Interviewer: The starting design is a 64-residue minibinder against a YpoC-like domain-containing protein from Sporolactobacillus.

Target: METLYLNLNIPNSFRVAPFYKDQRMVEHVSVPEQISFNTPFLYDLMYHHDPHLLERWPWQKSENYFHNYWVEQKESLRERFHLREQKKARKPMILSVSAFIDQLYWTTGAPVDSLEHETVIQKMQTIPSVPLNIEERLRFLLLHPDRYQSFIQLDELEQEFTKKRSAYLRRRANGY

Starting design: MTDDEAFKARMAKNPDAVELQRLTKETRDFLDSSGGDEDPELQAAINAATKRFFANNLEELAKY

Predicted complex (target, then binder):
Amino acid sequence: METLYLNLNIPNSFRVAPFYKDQRMVEHVSVPEQISFNTPFLYDLMYHHDPHLLERWPWQKSENYFHNYWVEQKESLRERFHLREQKKARKPMILSVSAFIDQLYWTTGAPVDSLEHETVIQKMQTIPSVPLNIEERLRFLLLHPDRYQSFIQLDELEQEFTKKRSAYLRRRANGY
Amino acid sequence: MTDDEAFKARMAKNPDAVELQRLTKETRDFLDSSGGDEDPELQAAINAATKRFFANNLEELAKY
């Protein structure tokens, strides 16, 4: 089978720092054989381009690929901050924040459709099991992704969400 | 001194950070022991501590 390559237009609503402020297109993209978070909001961009590209994409699977991405990244990021490599930590932090936002949105069954900070924060506040004080914590992450406090907050957000989500799903399964 | 070490040293002397760290641990311990349930009184305390921490320290946190 030939690999299909796409050029994905970035909607105006996605052209927001720290993700895609000055970028209009993601070029030469293929559907990854394995789930990947190397491009912020890739699957949301692909969904808006052509939903049929993602018929069996990861939110239809039981594994939480979004949280697993953070688990895989966090020790490398911890080391970069320990070594004062904030510049090298920036891109992995931005990717990790994008995966966290994706994680929460896709539990609602809807893709991200805007990265305007207040829109994301407002949506997050409606999501069951959302971590406490998401407004202050997420705003700091979006403005200062390469700071050590952002690493601390993201790790805490991931742990809180995972635990609260598990309890939420358990209660729904039991009829609560 | 690394940024991690400098940050920890500054936070250890910051009353807002110390209180937030205590409440974060208490919240995590409760989530673990309850299987993910929440304590409304503890949630209110950590909410207020979080707001105070960021309100009082935003500029300093952006440096590290």

How does it sit?

Designer: All structures and outcomes here are computed, not measured. The binder's third helix lies across the target's Leu132, Asn133, Glu136, Phe140 and Gln149. Its second helix reaches target Lys163 and Lys164, while both chain ends sit near target Tyr148. This is our baseline until a design improves on it.

Interviewer: Binder Met1 makes a backbone hydrogen bond with target Arg84. Does glutamine in place of Met1 improve affinity?

Designer: No, predicted affinity is steady. The bond remains, probably because it needs no particular side chain here.

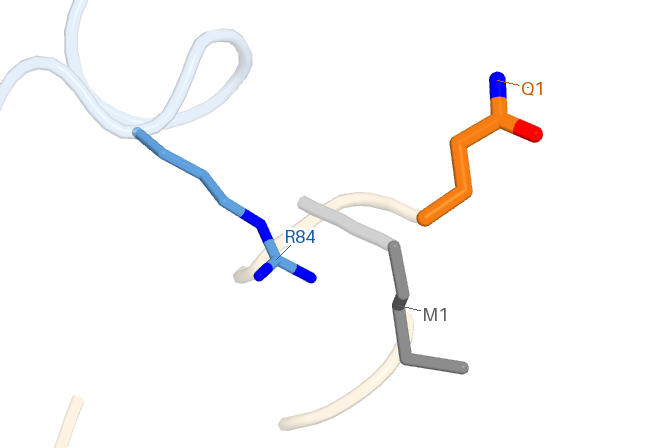
Glutamine in place of Met1 near target Arg84, with the old side chain gray, the new one orange and target residues blue. Dashes in these pictures mark polar contacts in a single prediction; the text follows the consensus of the predictions, so the two can differ.

Interviewer: Binder Lys8 grazes target Tyr148, and binder Gly35 grazes target Ala167 and Arg170. Which way does binding move with serine in place of Lys8 and tryptophan in place of Gly35?

Designer: Neither way, as modelled. Serine has no stable partner, while tryptophan rests against target Arg170 and Arg171. Added contact need not mean a better design.

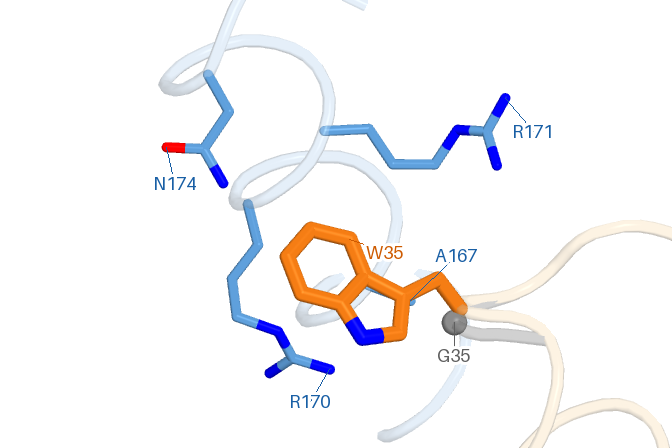
Tryptophan in place of Gly35 near target Ala167, Arg170 and Arg171, with the old binder overlaid on the new pose.

Interviewer: Binder Thr2 touches target His82. Would aspartate in place of Thr2 give me a better binder?

Designer: No, an equivalent one is predicted. Aspartate keeps the contact and adds a hydrogen bond, perhaps worth little at a flexible chain end.

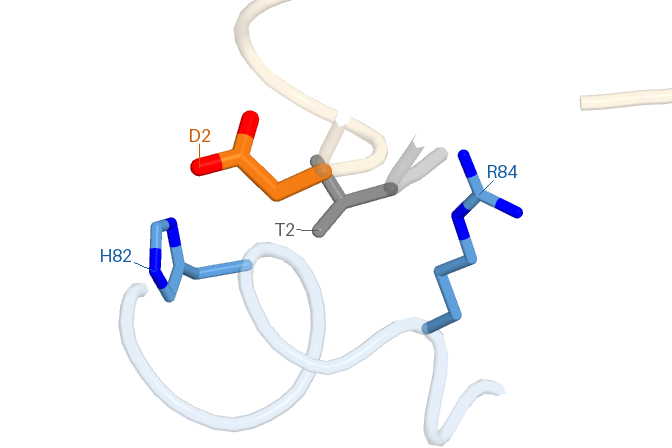
Aspartate in place of Thr2, with target His82 and Arg84.

Interviewer: Binder Asp3 forms a salt bridge with target Arg84. Tell me whether alanine in place of Asp3 improves affinity.

Designer: No, computed affinity holds steady. Alanine still touches the arginine, and the lost bridge appears dispensable.

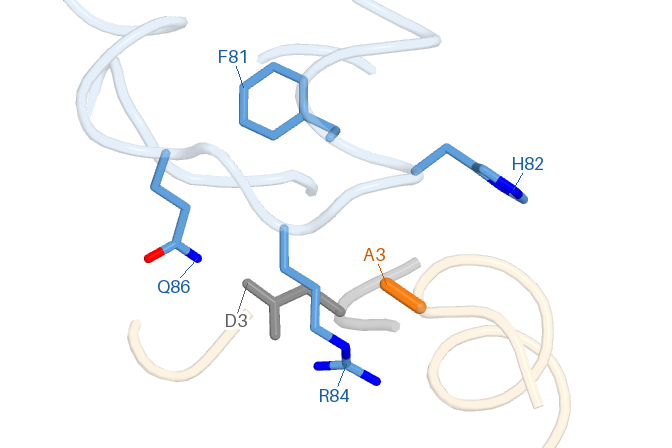
Alanine in place of Asp3, with target Phe81, His82, Arg84 and Gln86.

Interviewer: Binder Thr27, on the second helix, has no lasting target contact. Which way does binding go with tyrosine in place of Thr27?

Designer: Upward: predicted binding improves greatly, and this becomes the baseline. Tyrosine lies against target Leu132 and Glu160, and binder Ile46 now meets that leucine too. The large ring likely fills a gap threonine cannot span.

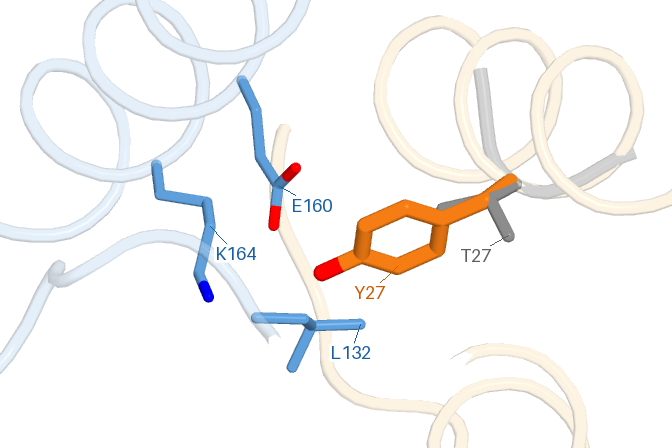
Tyrosine in place of Thr27, with target Leu132, Glu160 and Lys164.

Interviewer: Binder Asp4, on the first helix, now rests against target Arg84. Would ordering leucine in place of Asp4 get me a better binder?

Designer: No, a far worse one is predicted. The binder has no reliable placement, so contacts cannot explain it. Possibly an acidic side chain suits the nearby arginine or steadies the start of the helix.

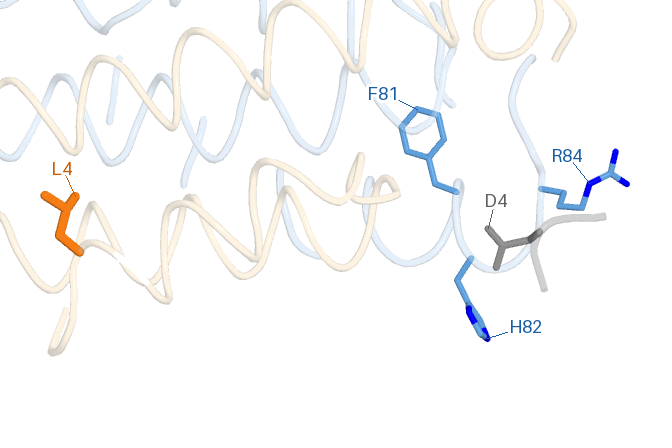
Leucine in place of Asp4, overlaid on the earlier pose near target Phe81, His82 and Arg84.

Interviewer: On the binder's third helix, Ile46 touches target Leu132, and Leu58 touches target Phe140. Do valine in place of Ile46 and tyrosine in place of Leu58 improve affinity?

Designer: Yes, predicted affinity improves, and both enter the baseline. Both contacts persist, and tyrosine also touches and hydrogen-bonds to target His144. That reach may explain the gain, though neither replacement appears alone.

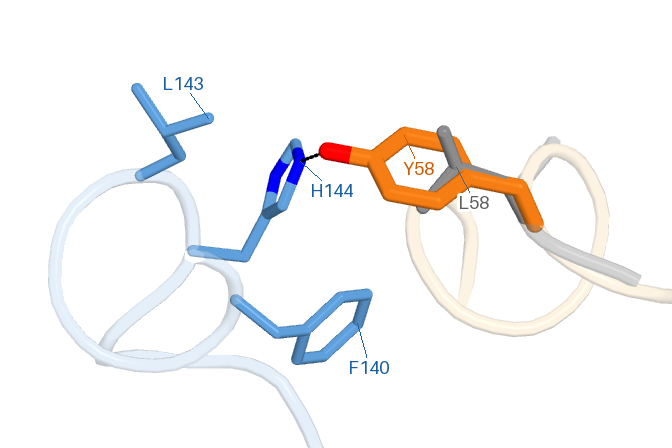
Tyrosine in place of Leu58, with target Phe140, Leu143 and His144.

Interviewer: Binder Leu61 sits against target Phe140 and Gln149. In which direction does valine in place of Leu61 shift binding?

Designer: No shift is predicted. Valine keeps both partners, so a smaller hydrophobic side chain seems sufficient. The baseline retains leucine.

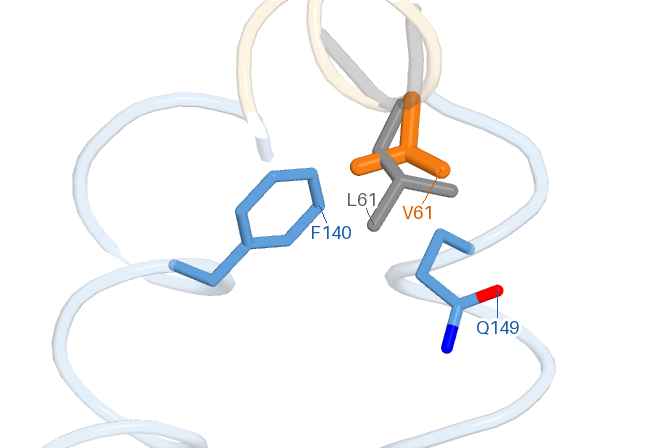
Valine in place of Leu61, with target Phe140 and Gln149.

Interviewer: Binder Lys51 forms a salt bridge with target Glu136. Binder Ala62 touches target His144 and makes a backbone hydrogen bond with target Arg147. Would arginine in place of Lys51 and glycine in place of Ala62 make a better binder?

Designer: No, a worse one is expected. The bridge and histidine contact disappear, as does the backbone bond between binder Tyr64 and target Tyr148. Glycine may loosen the helix end, but either replacement could be responsible.

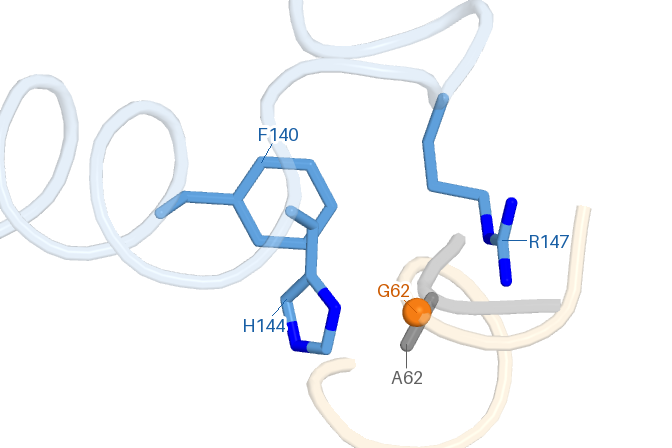
Glycine in place of Ala62, with target Phe140, His144 and Arg147.

Interviewer: Binder Phe7 leans on target Tyr148, and binder Lys51 has its salt bridge. Do leucine in place of Phe7 and isoleucine in place of Lys51 improve affinity?

Designer: No, predicted affinity drops. Both still touch their partners, but isoleucine cannot pair with the charge of target Glu136. Losing that charge pair, the aromatic ring, or both may be the cost.

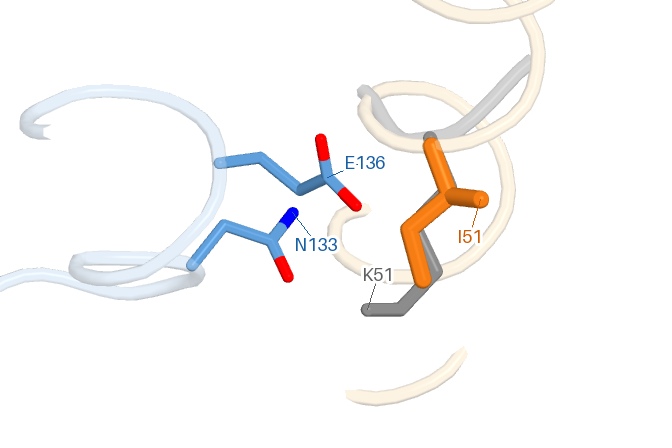
Isoleucine in place of Lys51, with target Asn133 and Glu136.

Interviewer: Binder Tyr27 lies against target Leu132 and Glu160. Where does binding go with valine in place of Tyr27?

Designer: Downward: modelled binding deteriorates sharply. Valine makes no lasting contact, and salt bridges gained by binder Asp37 and Glu38 do not compensate. Like threonine, it is probably too short.

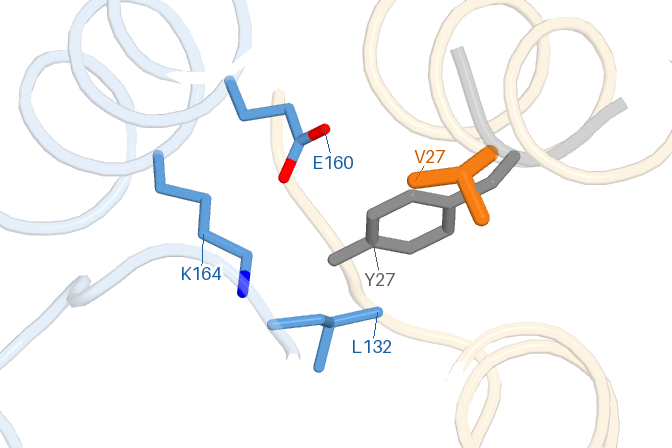
Valine in place of Tyr27, with target Leu132, Glu160 and Lys164.

Interviewer: Binder Tyr64 has backbone hydrogen bonds with target Arg84, Gln86 and Tyr148. Would histidine in place of Tyr64 give me a better binder?

Designer: No, the prediction is an equivalent binder. Contact with the arginine goes, but the other bonds stay, suggesting that the backbone matters most here.

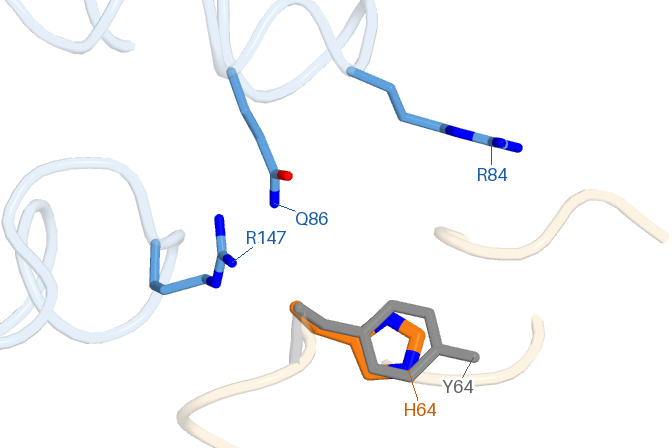
Histidine in place of Tyr64, with target Arg84, Gln86 and Arg147.

Interviewer: Binder Asn47, on the third helix, meets target Asn133 through packing and a backbone hydrogen bond. Does leucine in place of Asn47 improve affinity?

Designer: No, computed affinity falls. Leucine keeps the packing without the bond, and may be a poor match for this polar neighbour.

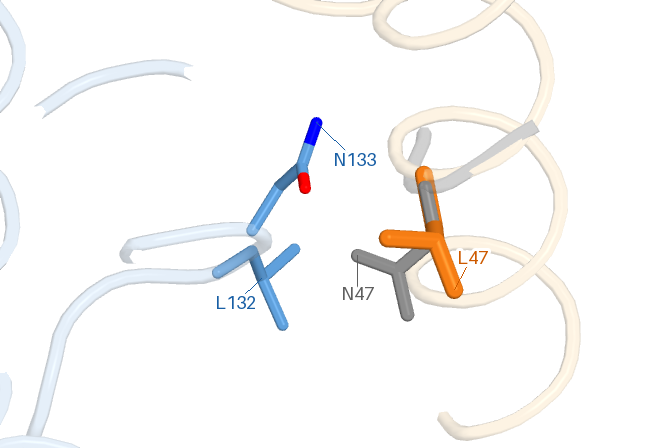
Leucine in place of Asn47, with target Leu132 and Asn133.

Interviewer: Binder Leu31, on the second helix, nestles among target Glu160, Lys163 and Lys164. Which way does aspartate in place of Leu31 move binding?

Designer: Steeply downward, in the prediction. Aspartate only brushes the lysines, and binder Tyr27 loses target Glu160. Despite their charged tips, these target side chains have hydrocarbon stems that probably prefer leucine.

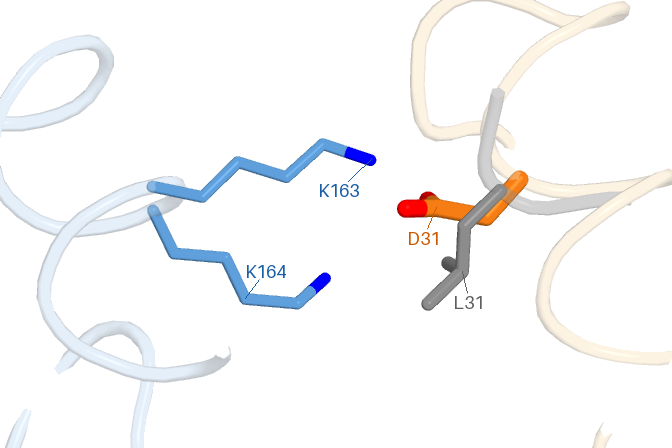
Aspartate in place of Leu31 near target Lys163 and Lys164, with the old binder overlaid on the new pose.

Interviewer: Binder Asp4 touches target Arg84, and binder Gly35 makes a backbone hydrogen bond with target Arg170. Would leucine in place of Asp4 and glutamate in place of Gly35 make a better binder?

Designer: No, a much worse one is predicted, with no dependable placement. The leucine did similar harm alone, so it may suffice; the glutamate's effect is unknown.

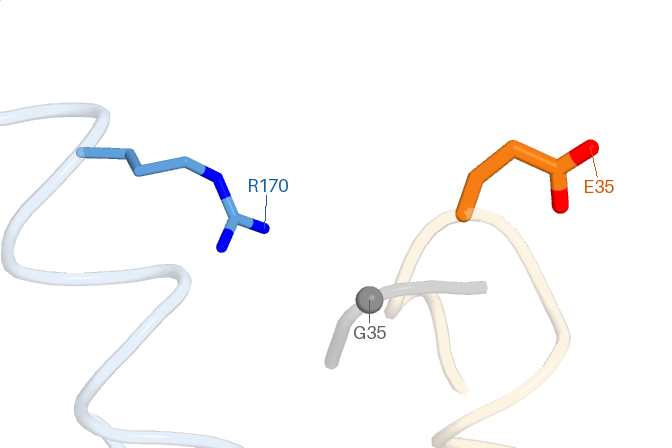
Glutamate in place of Gly35, overlaid on the earlier pose near target Arg170.

Interviewer: Binder Phe53 touches target Gln149, and binder Tyr58 meets target Phe140 and His144. Do threonine in place of Phe53 and leucine in place of Tyr58 improve affinity?

Designer: No, predicted affinity drops. Threonine loses the glutamine, and leucine keeps only the phenylalanine. Both rings plausibly supply useful reach, though their shares cannot be separated.

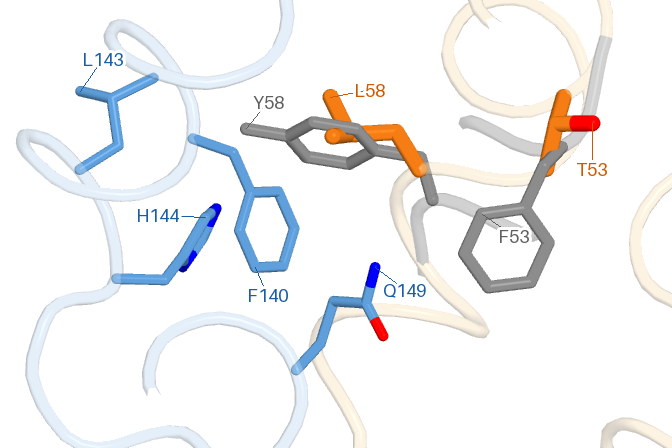
Leucine in place of Tyr58 and threonine in place of Phe53, with target Phe140, His144 and Gln149.

Interviewer: Binder Arg28 sits near target Lys163, also positive, while binder Asn47 meets target Asn133. Which way does binding go with serine in place of Arg28 and arginine in place of Asn47?

Designer: Upward: modelled binding improves, and both join the baseline. Serine hydrogen-bonds to target Lys163, arginine preserves the packing and backbone bond with target Asn133, and binder Tyr27 gains a hydrogen bond to target Lys164. Trading repulsion for a bond may help, but neither replacement is isolated.

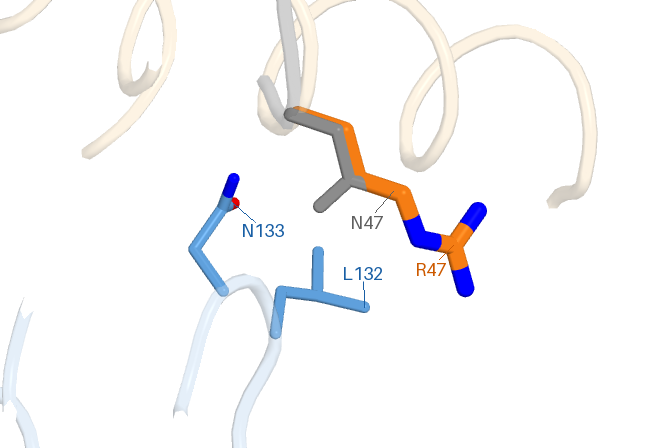
Arginine in place of Asn47, with target Leu132 and Asn133.

Interviewer: Binder Tyr27 and Leu31 both contact target Glu160 and Lys164. Would phenylalanine in place of Tyr27 and glutamate in place of Leu31 give me a better binder?

Designer: No, a far worse one is expected. Phenylalanine keeps only target Leu132, and glutamate trades leucine's packing for a salt bridge with target Lys164. Lost packing would fit the aspartate result, though the missing hydroxyl may also matter.

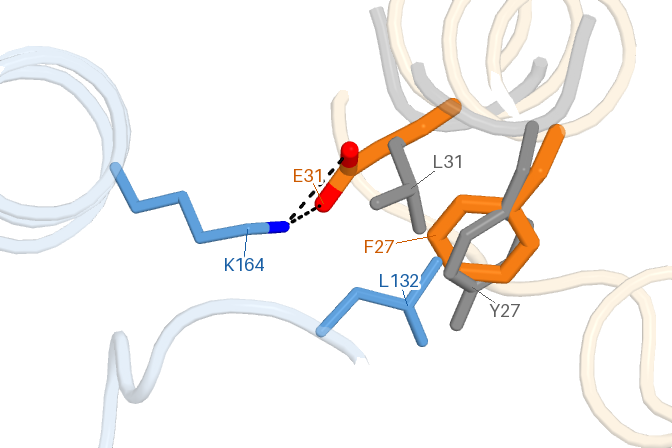
Phenylalanine in place of Tyr27 and glutamate in place of Leu31 near target Leu132 and Lys164, with the old binder overlaid on the new pose.

Interviewer: Which design is best overall?

Designer: The baseline carrying Tyr27, Ser28, Val46, Arg47 and Tyr58. It is predicted to bind far better than the start, with a confidently modelled interface.

Final design: MTDDEAFKARMAKNPDAVELQRLTKEYSDFLDSSGGDEDPELQAAVRAATKRFFANNYEELAKY

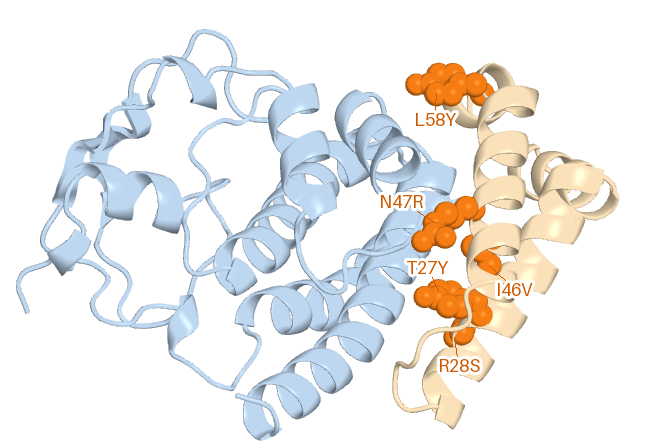
The final complex, with the target pale blue, the binder pale orange and side chains that differ from the start as orange spheres.

Interviewer: What does this target want from a binder?

Designer: On the binder's second helix, the predictions favor tyrosine at 27, reaching target Leu132 and Glu160, and leucine at 31, against the stems of target Lys163 and Lys164. They also favor small, polar Ser28 together with Arg47 on the third helix.

Further along that helix, where the evidence comes from paired replacements, they favor binder Lys51 opposite target Glu136, aromatic Phe53 and Tyr58 facing the target's Gln149, Phe140 and His144, and alanine at binder position 62. Binder Thr50 and Phe54 also line the interface but are never varied.

The binder's outermost residues look tolerant. The predictions argue against leucine at 4 or 47, a short side chain at 27, and an acid at 31, even though the neighbouring target lysines seem to invite one.